# A nanobody against a YafQ family toxin

A tryptophan on one of the target's helices is the landmark of this site, with other helical residues and nearby strands around it. The target is a YafQ family toxin from a type II toxin-antitoxin system of a Synergistaceae bacterium. All structures and outcomes here are computed, and no binding has been measured.

Target sequence: MRSVRQTRQTAAFKRDFKREIKRASRHILKERLWGVVAALTMGSPLDPSYRDHPLGGNWRGHRECHIAPDLLLLYYLSEDALTLVRLGSHAELFGL

Starting nanobody: QVQLVESGGGLVQAGGSLRLSCAASERTSRILAMGWFRQAPGKEREFVAAILLSLGLTDYADSVKGRFTISRDNNKNTISLQMNSLKPEDTAVYYCAASYGGTRLRSESNVDHWGQGTQVTVSS

This is the structural model for those sequences.
């Protein structure tokens, strides 16, 4: 059996998640976040609709994917863990 | 091997409430999601509710939304199903289910372990 990753959350992600679950479209958030976590813990490829890709610069080693229009998940993968780092709009995460 | 132990089934009047619990026999980090399916006499087993243990995200069958609430204990791989406003059509054997991963826990094909089931009977 392929190793199943543990899921970890940063303090920032926990705050981001609390904020986002209160907004409209929480159904889409729940569905697509479930899909990302399930796939990444199993080592399965993400559906192309997530537009998953690596980040550079200060975020080197991290990845981002799209949960919904203008709702991004930043995450980090190691051999034994999936770390959920941030969840939010492009402006909220990158200050643009 | 993981064993799932259900509890809390029984007989209740229509409009009443029951709380089901399910615990894994031992703690394991491999379980990604847990949930409940049910099977009424002469019918196929159907999805009721599921929870992603790591984040607490929930998923419900339309027939139980607003009446049933699934919850988890983060430290024990234990889930509960609070069933309110019970109807005679909720009468079934309720099975705890667990999955190590994959897609959402809505299909029996995604279930890796089943409990033995607990009877819920709702009298009119």
């Amino acid at each position: 059996m392929r190793s199943v990753r543990q899921t970890r959350q940063t303090a920032a992600f926990k705050r981001d998640f609390k904020r986002e679950i209160k907004r409209a479209s929480r159904h889409i958030l729940k569905e697509r976040l479930w899909g990302v976590v399930a796939a990444l813990t199993m080592g399965s490829p993400l559906d192309p609709s997530y537009r998953d890709h690596p980040l550079g610069g200060n975020w080197r080693g991290h990845r981002e994917c799209h949960i919904a229009p203008d709702l991004l998940l930043l995450y980090y993968l190691s051999e034994d863990a999936l770390t959920l780092v941030r969840l939010g709009s492009h402006a909220e995460l990158f200050g643009l | 091997q993981v064993q799932l132990v259900e509890s809390g089934g029984g007989l209740v009047q229509a409009g009443g409430s029951l709380r089901l619990s399910c615990a894994a026999s031992e703690r394991t980090s491999r379980i990604l999601a847990m949930g409940w399916f049910r099977q009424a006499p002469g019918k196929e087993r159907e999805f009721v509710a599921a929870i992603l243990l790591s984040l607490g995200l929930t998923d419900y069958a339309d027939s139980v939304k607003g009446r049933f609430t699934i919850s988890r204990d983060n430290n024990k791989n234990t889930i509960s199903l609070q069933m309110n406003s019970l109807k005679p059509e909720d009468t079934a054997v309720y099975y705890c289910a667990a999955s190590y991963g994959g897609t959402r826990l809505r299909s029996e094909s995604n279930v890796d372990h089943w409990g033995q089931g607990t009877q819920v009977t709702v009298s009119s």

Numbering is sequential along each chain, without an antibody scheme. Each round makes one replacement in the running best, initially the starting nanobody.

## The CDR1 and CDR2 surface

Round 1. What happens on changing serine 29 to glutamine in CDR1?

Result: The variant is about as good a predicted binder, and the running best stands. Serine only grazes target Gln6 and glutamine finds no lasting partner, so little seems at stake.

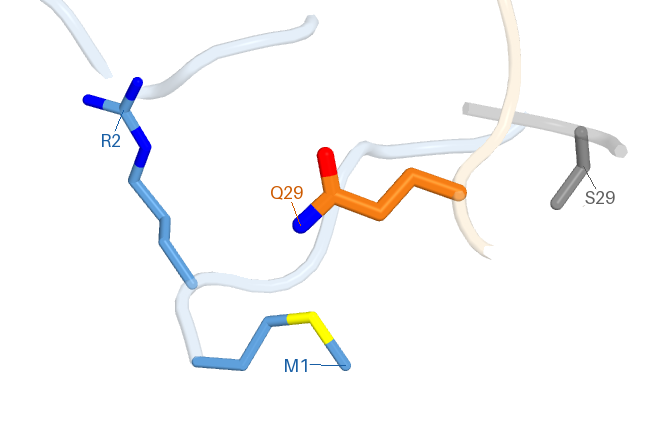
Serine 29 to glutamine near target Met1 and Arg2, with the old binder laid onto the new pose (old side chain gray, new orange, target blue). Only one of the repeated predictions is pictured each time, with dashes for its possible hydrogen bonds; the description keeps to bonds found in a majority of the models.

Round 2. How does alanine 50 to tyrosine, in CDR2, fare?

Result: It gives a much poorer predicted binder. Alanine lightly touches target Trp34, while the tyrosine variant has no reliable placement, leaving the cause uncertain.

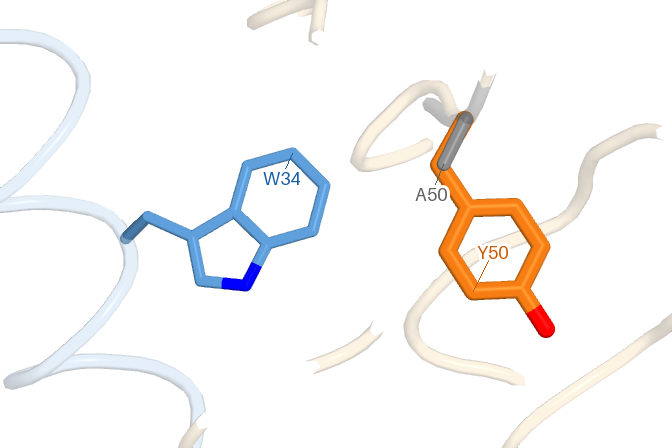
Alanine 50 to tyrosine beside target Trp34.

Round 3. What comes of leucine 32 to tryptophan in CDR1?

Result: This is a far poorer predicted binder. Leucine rests on target Ala38. Tryptophan reaches Val37 too, but binder Arg104 stops packing against target Glu31, suggesting that the bulky ring disturbs the fit elsewhere.

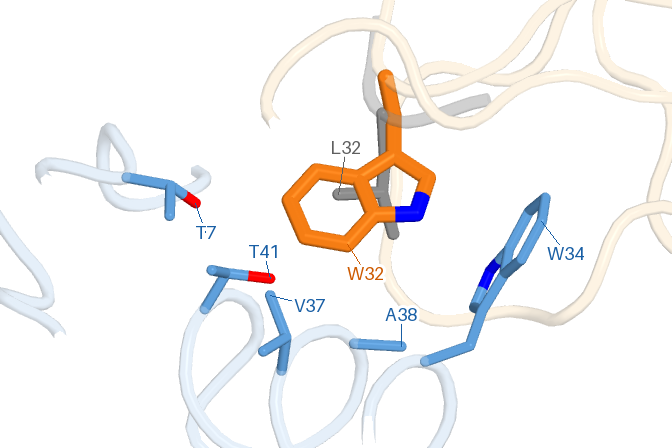
Leucine 32 to tryptophan with target Trp34, Val37, Ala38 and Thr41.

Round 4. What does leucine 57 to tyrosine do in CDR2?

Result: The predicted binder is much poorer. Leucine nestles among target Phe17, Lys30, Leu33 and Trp34. With tyrosine the docking becomes uncertain, perhaps because a rigid, longer side chain cannot fit this largely nonpolar patch.

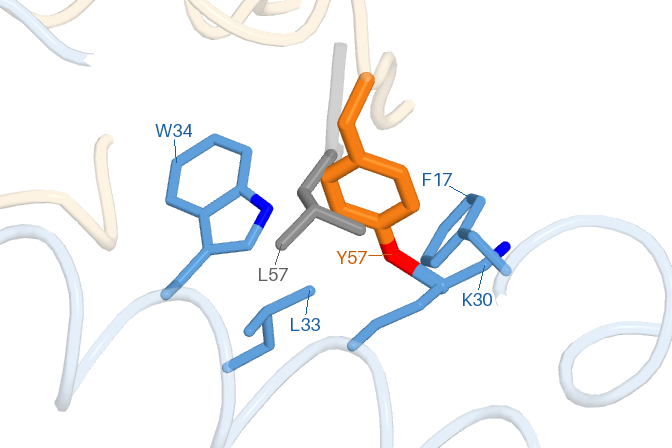
Leucine 57 to tyrosine with target Phe17, Lys30, Leu33 and Trp34.

Round 5. And leucine 55 to histidine, in the same loop?

Result: Again the variant is a far poorer predicted binder. Leucine lies against target Gln9, Leu33 and Leu84. Histidine yields no dependable pose; a polar ring probably suits those target leucines badly.

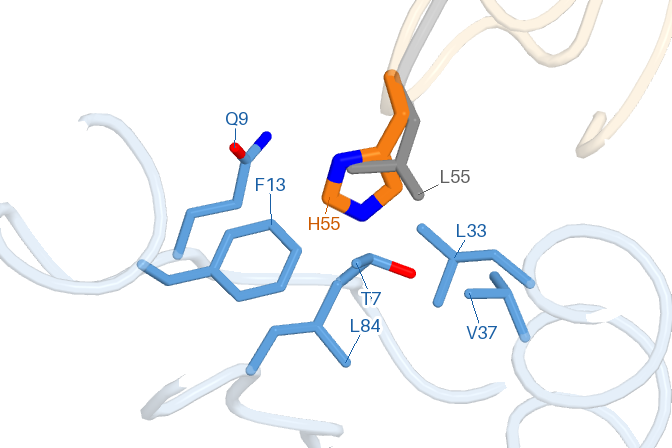
Leucine 55 to histidine near target Gln9, Leu33 and Leu84, with the variant laid onto the earlier pose.

## Around the target's Trp34

Round 6. How does CDR1 take alanine 33 to tyrosine?

Result: The replacement makes a poorer predicted binder. Both residues contact target Trp34. Binder Arg30 gains target Val4 and binder Asp112 forms a salt bridge to target Arg2, but binder Leu57 loses target Leu33 and binder Arg104 stops packing on target Glu31 and Trp34. The gains at the edge apparently fail to repay the central losses.

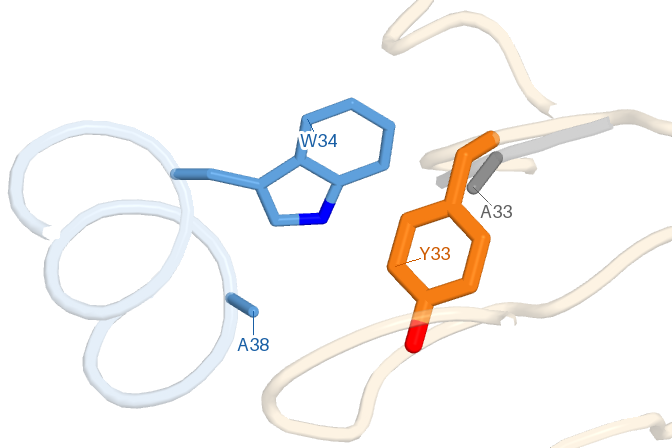
Alanine 33 to tyrosine with target Trp34 and Ala38.

Round 7. What follows from isoleucine 51 to tryptophan in CDR2?

Result: A much poorer predicted binder emerges, with no trustworthy pose. Isoleucine only brushes target Trp34, so its role may be to support the loop.

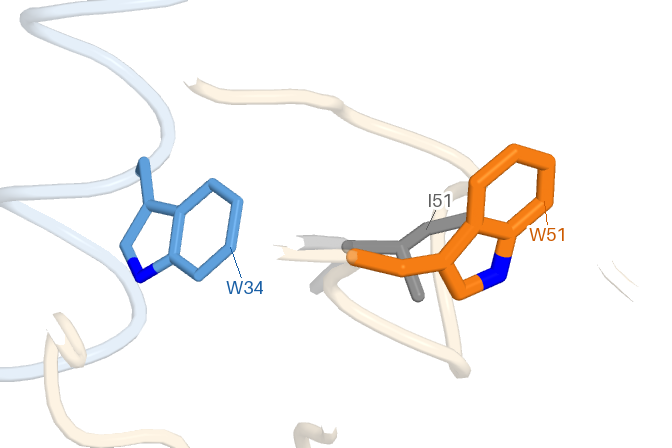
Isoleucine 51 to tryptophan near target Trp34.

Round 8. What about alanine 50 to tryptophan?

Result: This is a poorer predicted binder, though less so than with tyrosine. The ring turns alanine's faint touch on target Trp34 into real packing. Binder Leu105 also reaches Trp34 and binder Arg30 meets target Val4, but binder Arg104 loses its packing on target Glu31 and Trp34. Both aromatics may crowd this position, although the contacts do not explain their order.

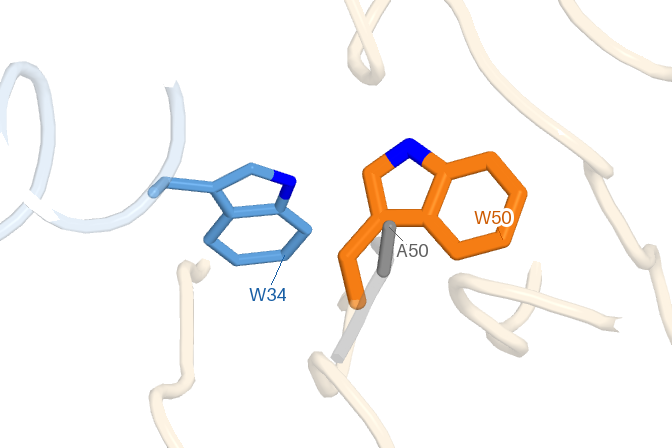
Alanine 50 to tryptophan beside target Trp34.

Round 9. How does isoleucine 51 to proline compare with the running best?

Result: It is a far poorer predicted binder and cannot be placed with confidence. Proline restricts the backbone and removes a hydrogen-bond donor, so, like tryptophan, it may distort CDR2 where isoleucine scarcely meets the target.

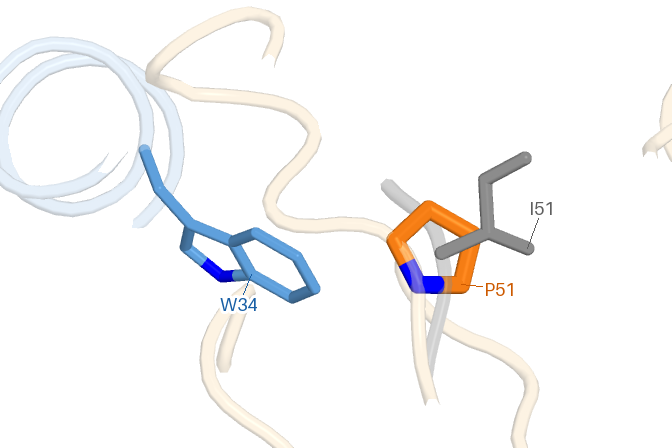
Isoleucine 51 to proline near target Trp34, with the variant laid onto the earlier pose.

## Between the helix and the target's N-terminal stretch

Round 10. What is the effect of leucine 32 to arginine?

Result: The variant is a comparable predicted binder and is not kept. Arginine gives up leucine's contact with target Ala38, lying against target Val4 and hydrogen-bonding to the backbone of Arg5. Binder Gly102 gains a backbone hydrogen bond to target Trp34, while binder Ala33 loses its packing there. The exchanges seem to cancel.

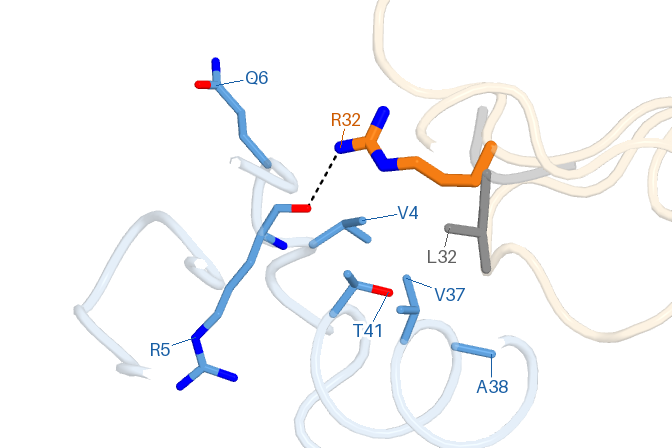
Leucine 32 to arginine with target Val4, Arg5 and Ala38.

Round 11. And leucine 32 to lysine?

Result: Lysine makes a better predicted binder, which becomes the running best. It trades target Ala38 for packing on Thr41 and a hydrogen bond to Gln6, to which binder Ser29 now also bonds. Binder Gly102 and Ala33 change as they do with arginine, so lysine's advantage probably lies around Gln6 and Thr41, where a slender chain with a polar tip can meet both strand and helix.

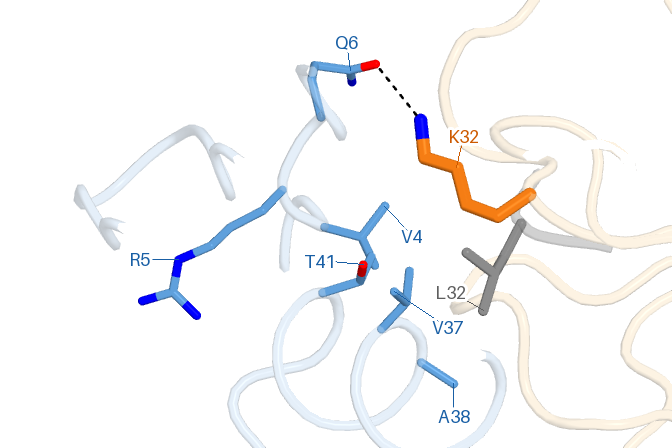
Leucine 32 to lysine with target Gln6, Ala38 and Thr41.

## The helix face

Round 12. What does leucine 52 to tyrosine bring to CDR2?

Result: The predicted binder is far poorer. Leucine sits against target Trp34 and Val37, whereas tyrosine leaves the pose unresolved. The space may be too tight for a ring.

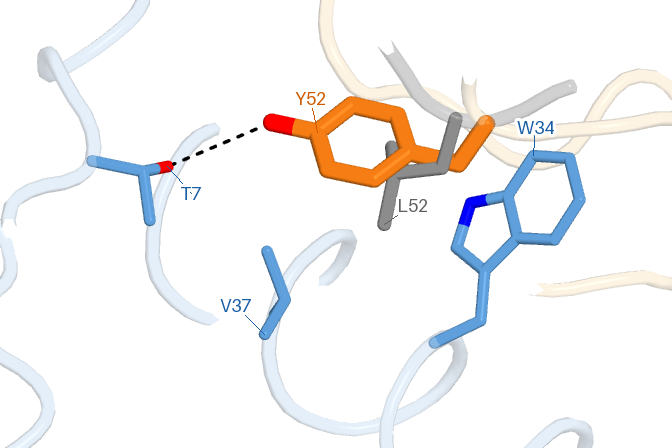
Leucine 52 to tyrosine with target Thr7, Trp34 and Val37.

Round 13. What about leucine 52 to tryptophan?

Result: This too is a much poorer predicted binder. Tryptophan keeps leucine's partners and adds target Thr7, but the nanobody shifts. Binder Leu55 swaps target Leu33 for Phe17, and binder Arg104 gains target Ala38. Binder Ser54 loses target Thr7, and binder Ser29 its bond to target Gln6. The extra bulk appears to displace established contacts.

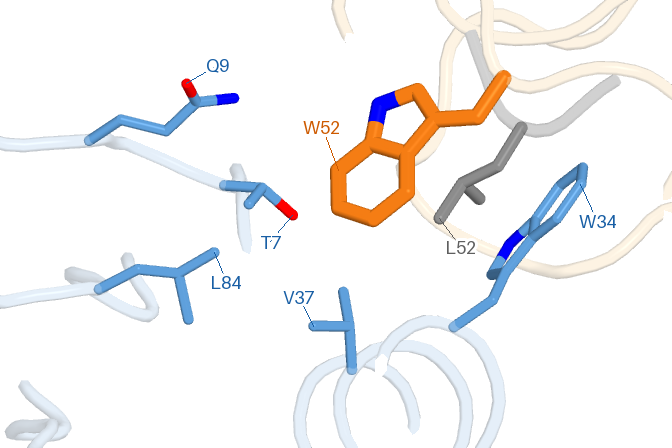
Leucine 52 to tryptophan with target Thr7, Trp34 and Val37.

Round 14. How does alanine 33 to valine turn out?

Result: The variant is a better predicted binder and takes over as the running best. Alanine by now hardly reaches target Trp34, and valine restores the packing, plausibly by filling a small gap. Binder Lys32 and the backbone of binder Tyr100 engage target Ser3, and binder Thr103 meets target Met42, though binder Ser29 loses its bond to target Gln6.

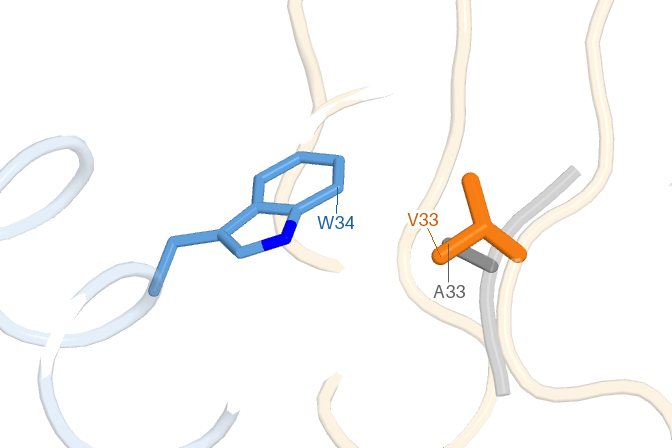
Alanine 33 to valine beside target Trp34.

Round 15. What happens with threonine 58 to tyrosine in CDR2?

Result: It produces a poorer predicted binder. Threonine skims target Trp34, and tyrosine merely skims that residue and Lys30. Binder Arg104 loses its salt bridge to target Glu31, and binder Thr103 leaves target Met42, so the ring seems to offer little for what it disturbs.

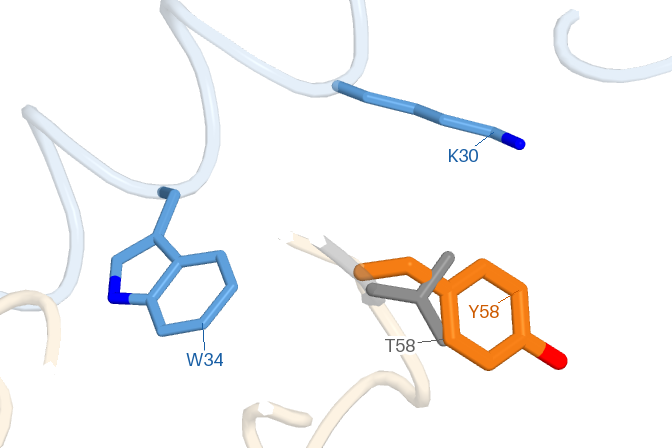
Threonine 58 to tyrosine with target Lys30 and Trp34.

Round 16. Where does valine 33 to leucine lead?

Result: Leucine gives a far poorer predicted binder. It contacts target Trp34 as valine does, and binder Thr103 loses target Met42, which hardly explains so large a drop. Given tyrosine's result too, this position may prefer a compact shape.

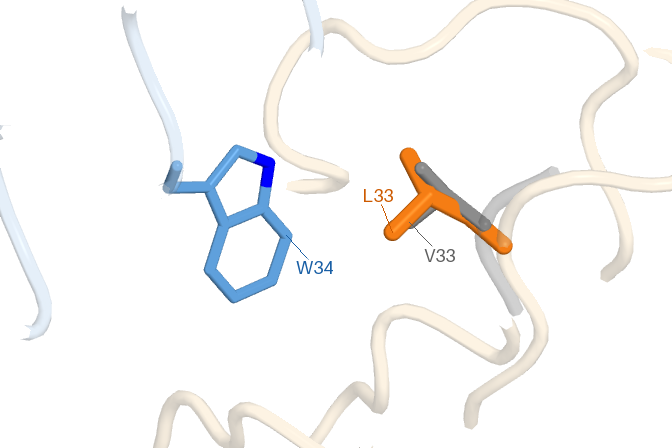
Valine 33 to leucine beside target Trp34.

Round 17. What does glycine 102 to alanine do in CDR3?

Result: This is a better predicted binder and becomes the running best. The backbone hydrogen bond to target Trp34 persists, and the new methyl group settles against target Val37 and Ala38. That nonpolar fit, perhaps with a stiffer loop, seems to outweigh binder Thr103 losing target Met42.

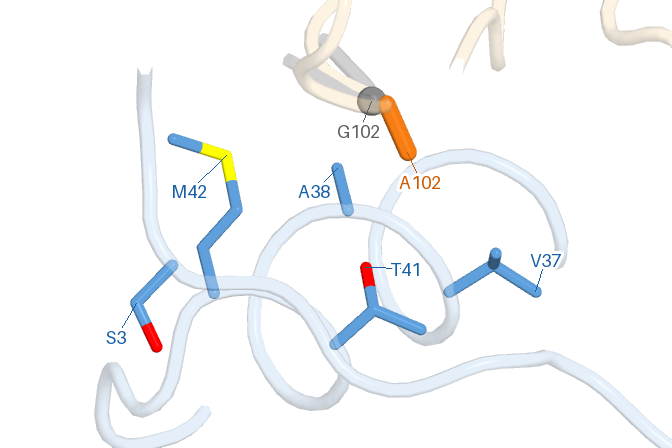
Glycine 102 to alanine with target Val37, Ala38 and Met42.

## What this target wants

The overall best design carries leucine 32 to lysine, alanine 33 to valine and glycine 102 to alanine. It is a far better predicted binder than the start, with a confidently modelled interface.

Final nanobody: QVQLVESGGGLVQAGGSLRLSCAASERTSRIKVMGWFRQAPGKEREFVAAILLSLGLTDYADSVKGRFTISRDNNKNTISLQMNSLKPEDTAVYYCAASYGATRLRSESNVDHWGQGTQVTVSS

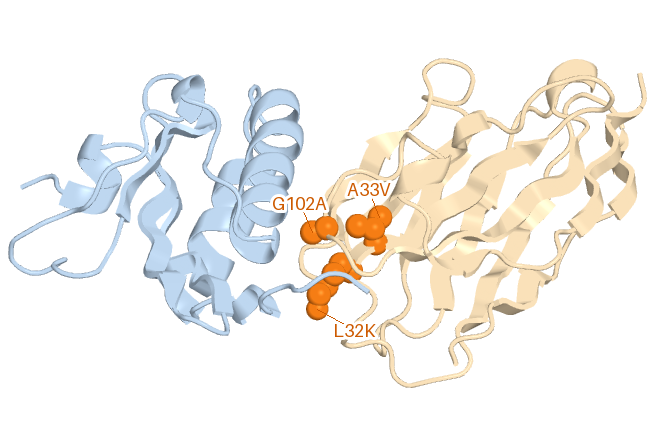
The final complex, with the target pale blue, the binder pale orange and side chains that differ from the start as orange spheres.

The predictions favor surrounding target Trp34 with closely fitting side chains. Binder Val33, Leu52, Leu57, Asp59 and Arg104 all lie against it, and the backbone of Ala102 hydrogen-bonds to it. Compact nonpolar residues are preferred at binder positions 33 and 102, and leucines at 52, 55 and 57, which also cover target Phe17, Leu33, Val37 and Leu84.

At the edges, the models favor polar links. Binder Lys32 bonds to target Gln6, the backbone of binder Ser54 to target Gln9, and binder Arg104 to the backbone of target Glu31.

They disfavor the aromatic replacements tried at binder positions 32, 33, 50, 51, 52, 55, 57 and 58, along with proline at 51 and leucine at 33. Here, small additions that preserve neighboring contacts are predicted to serve better than bulk.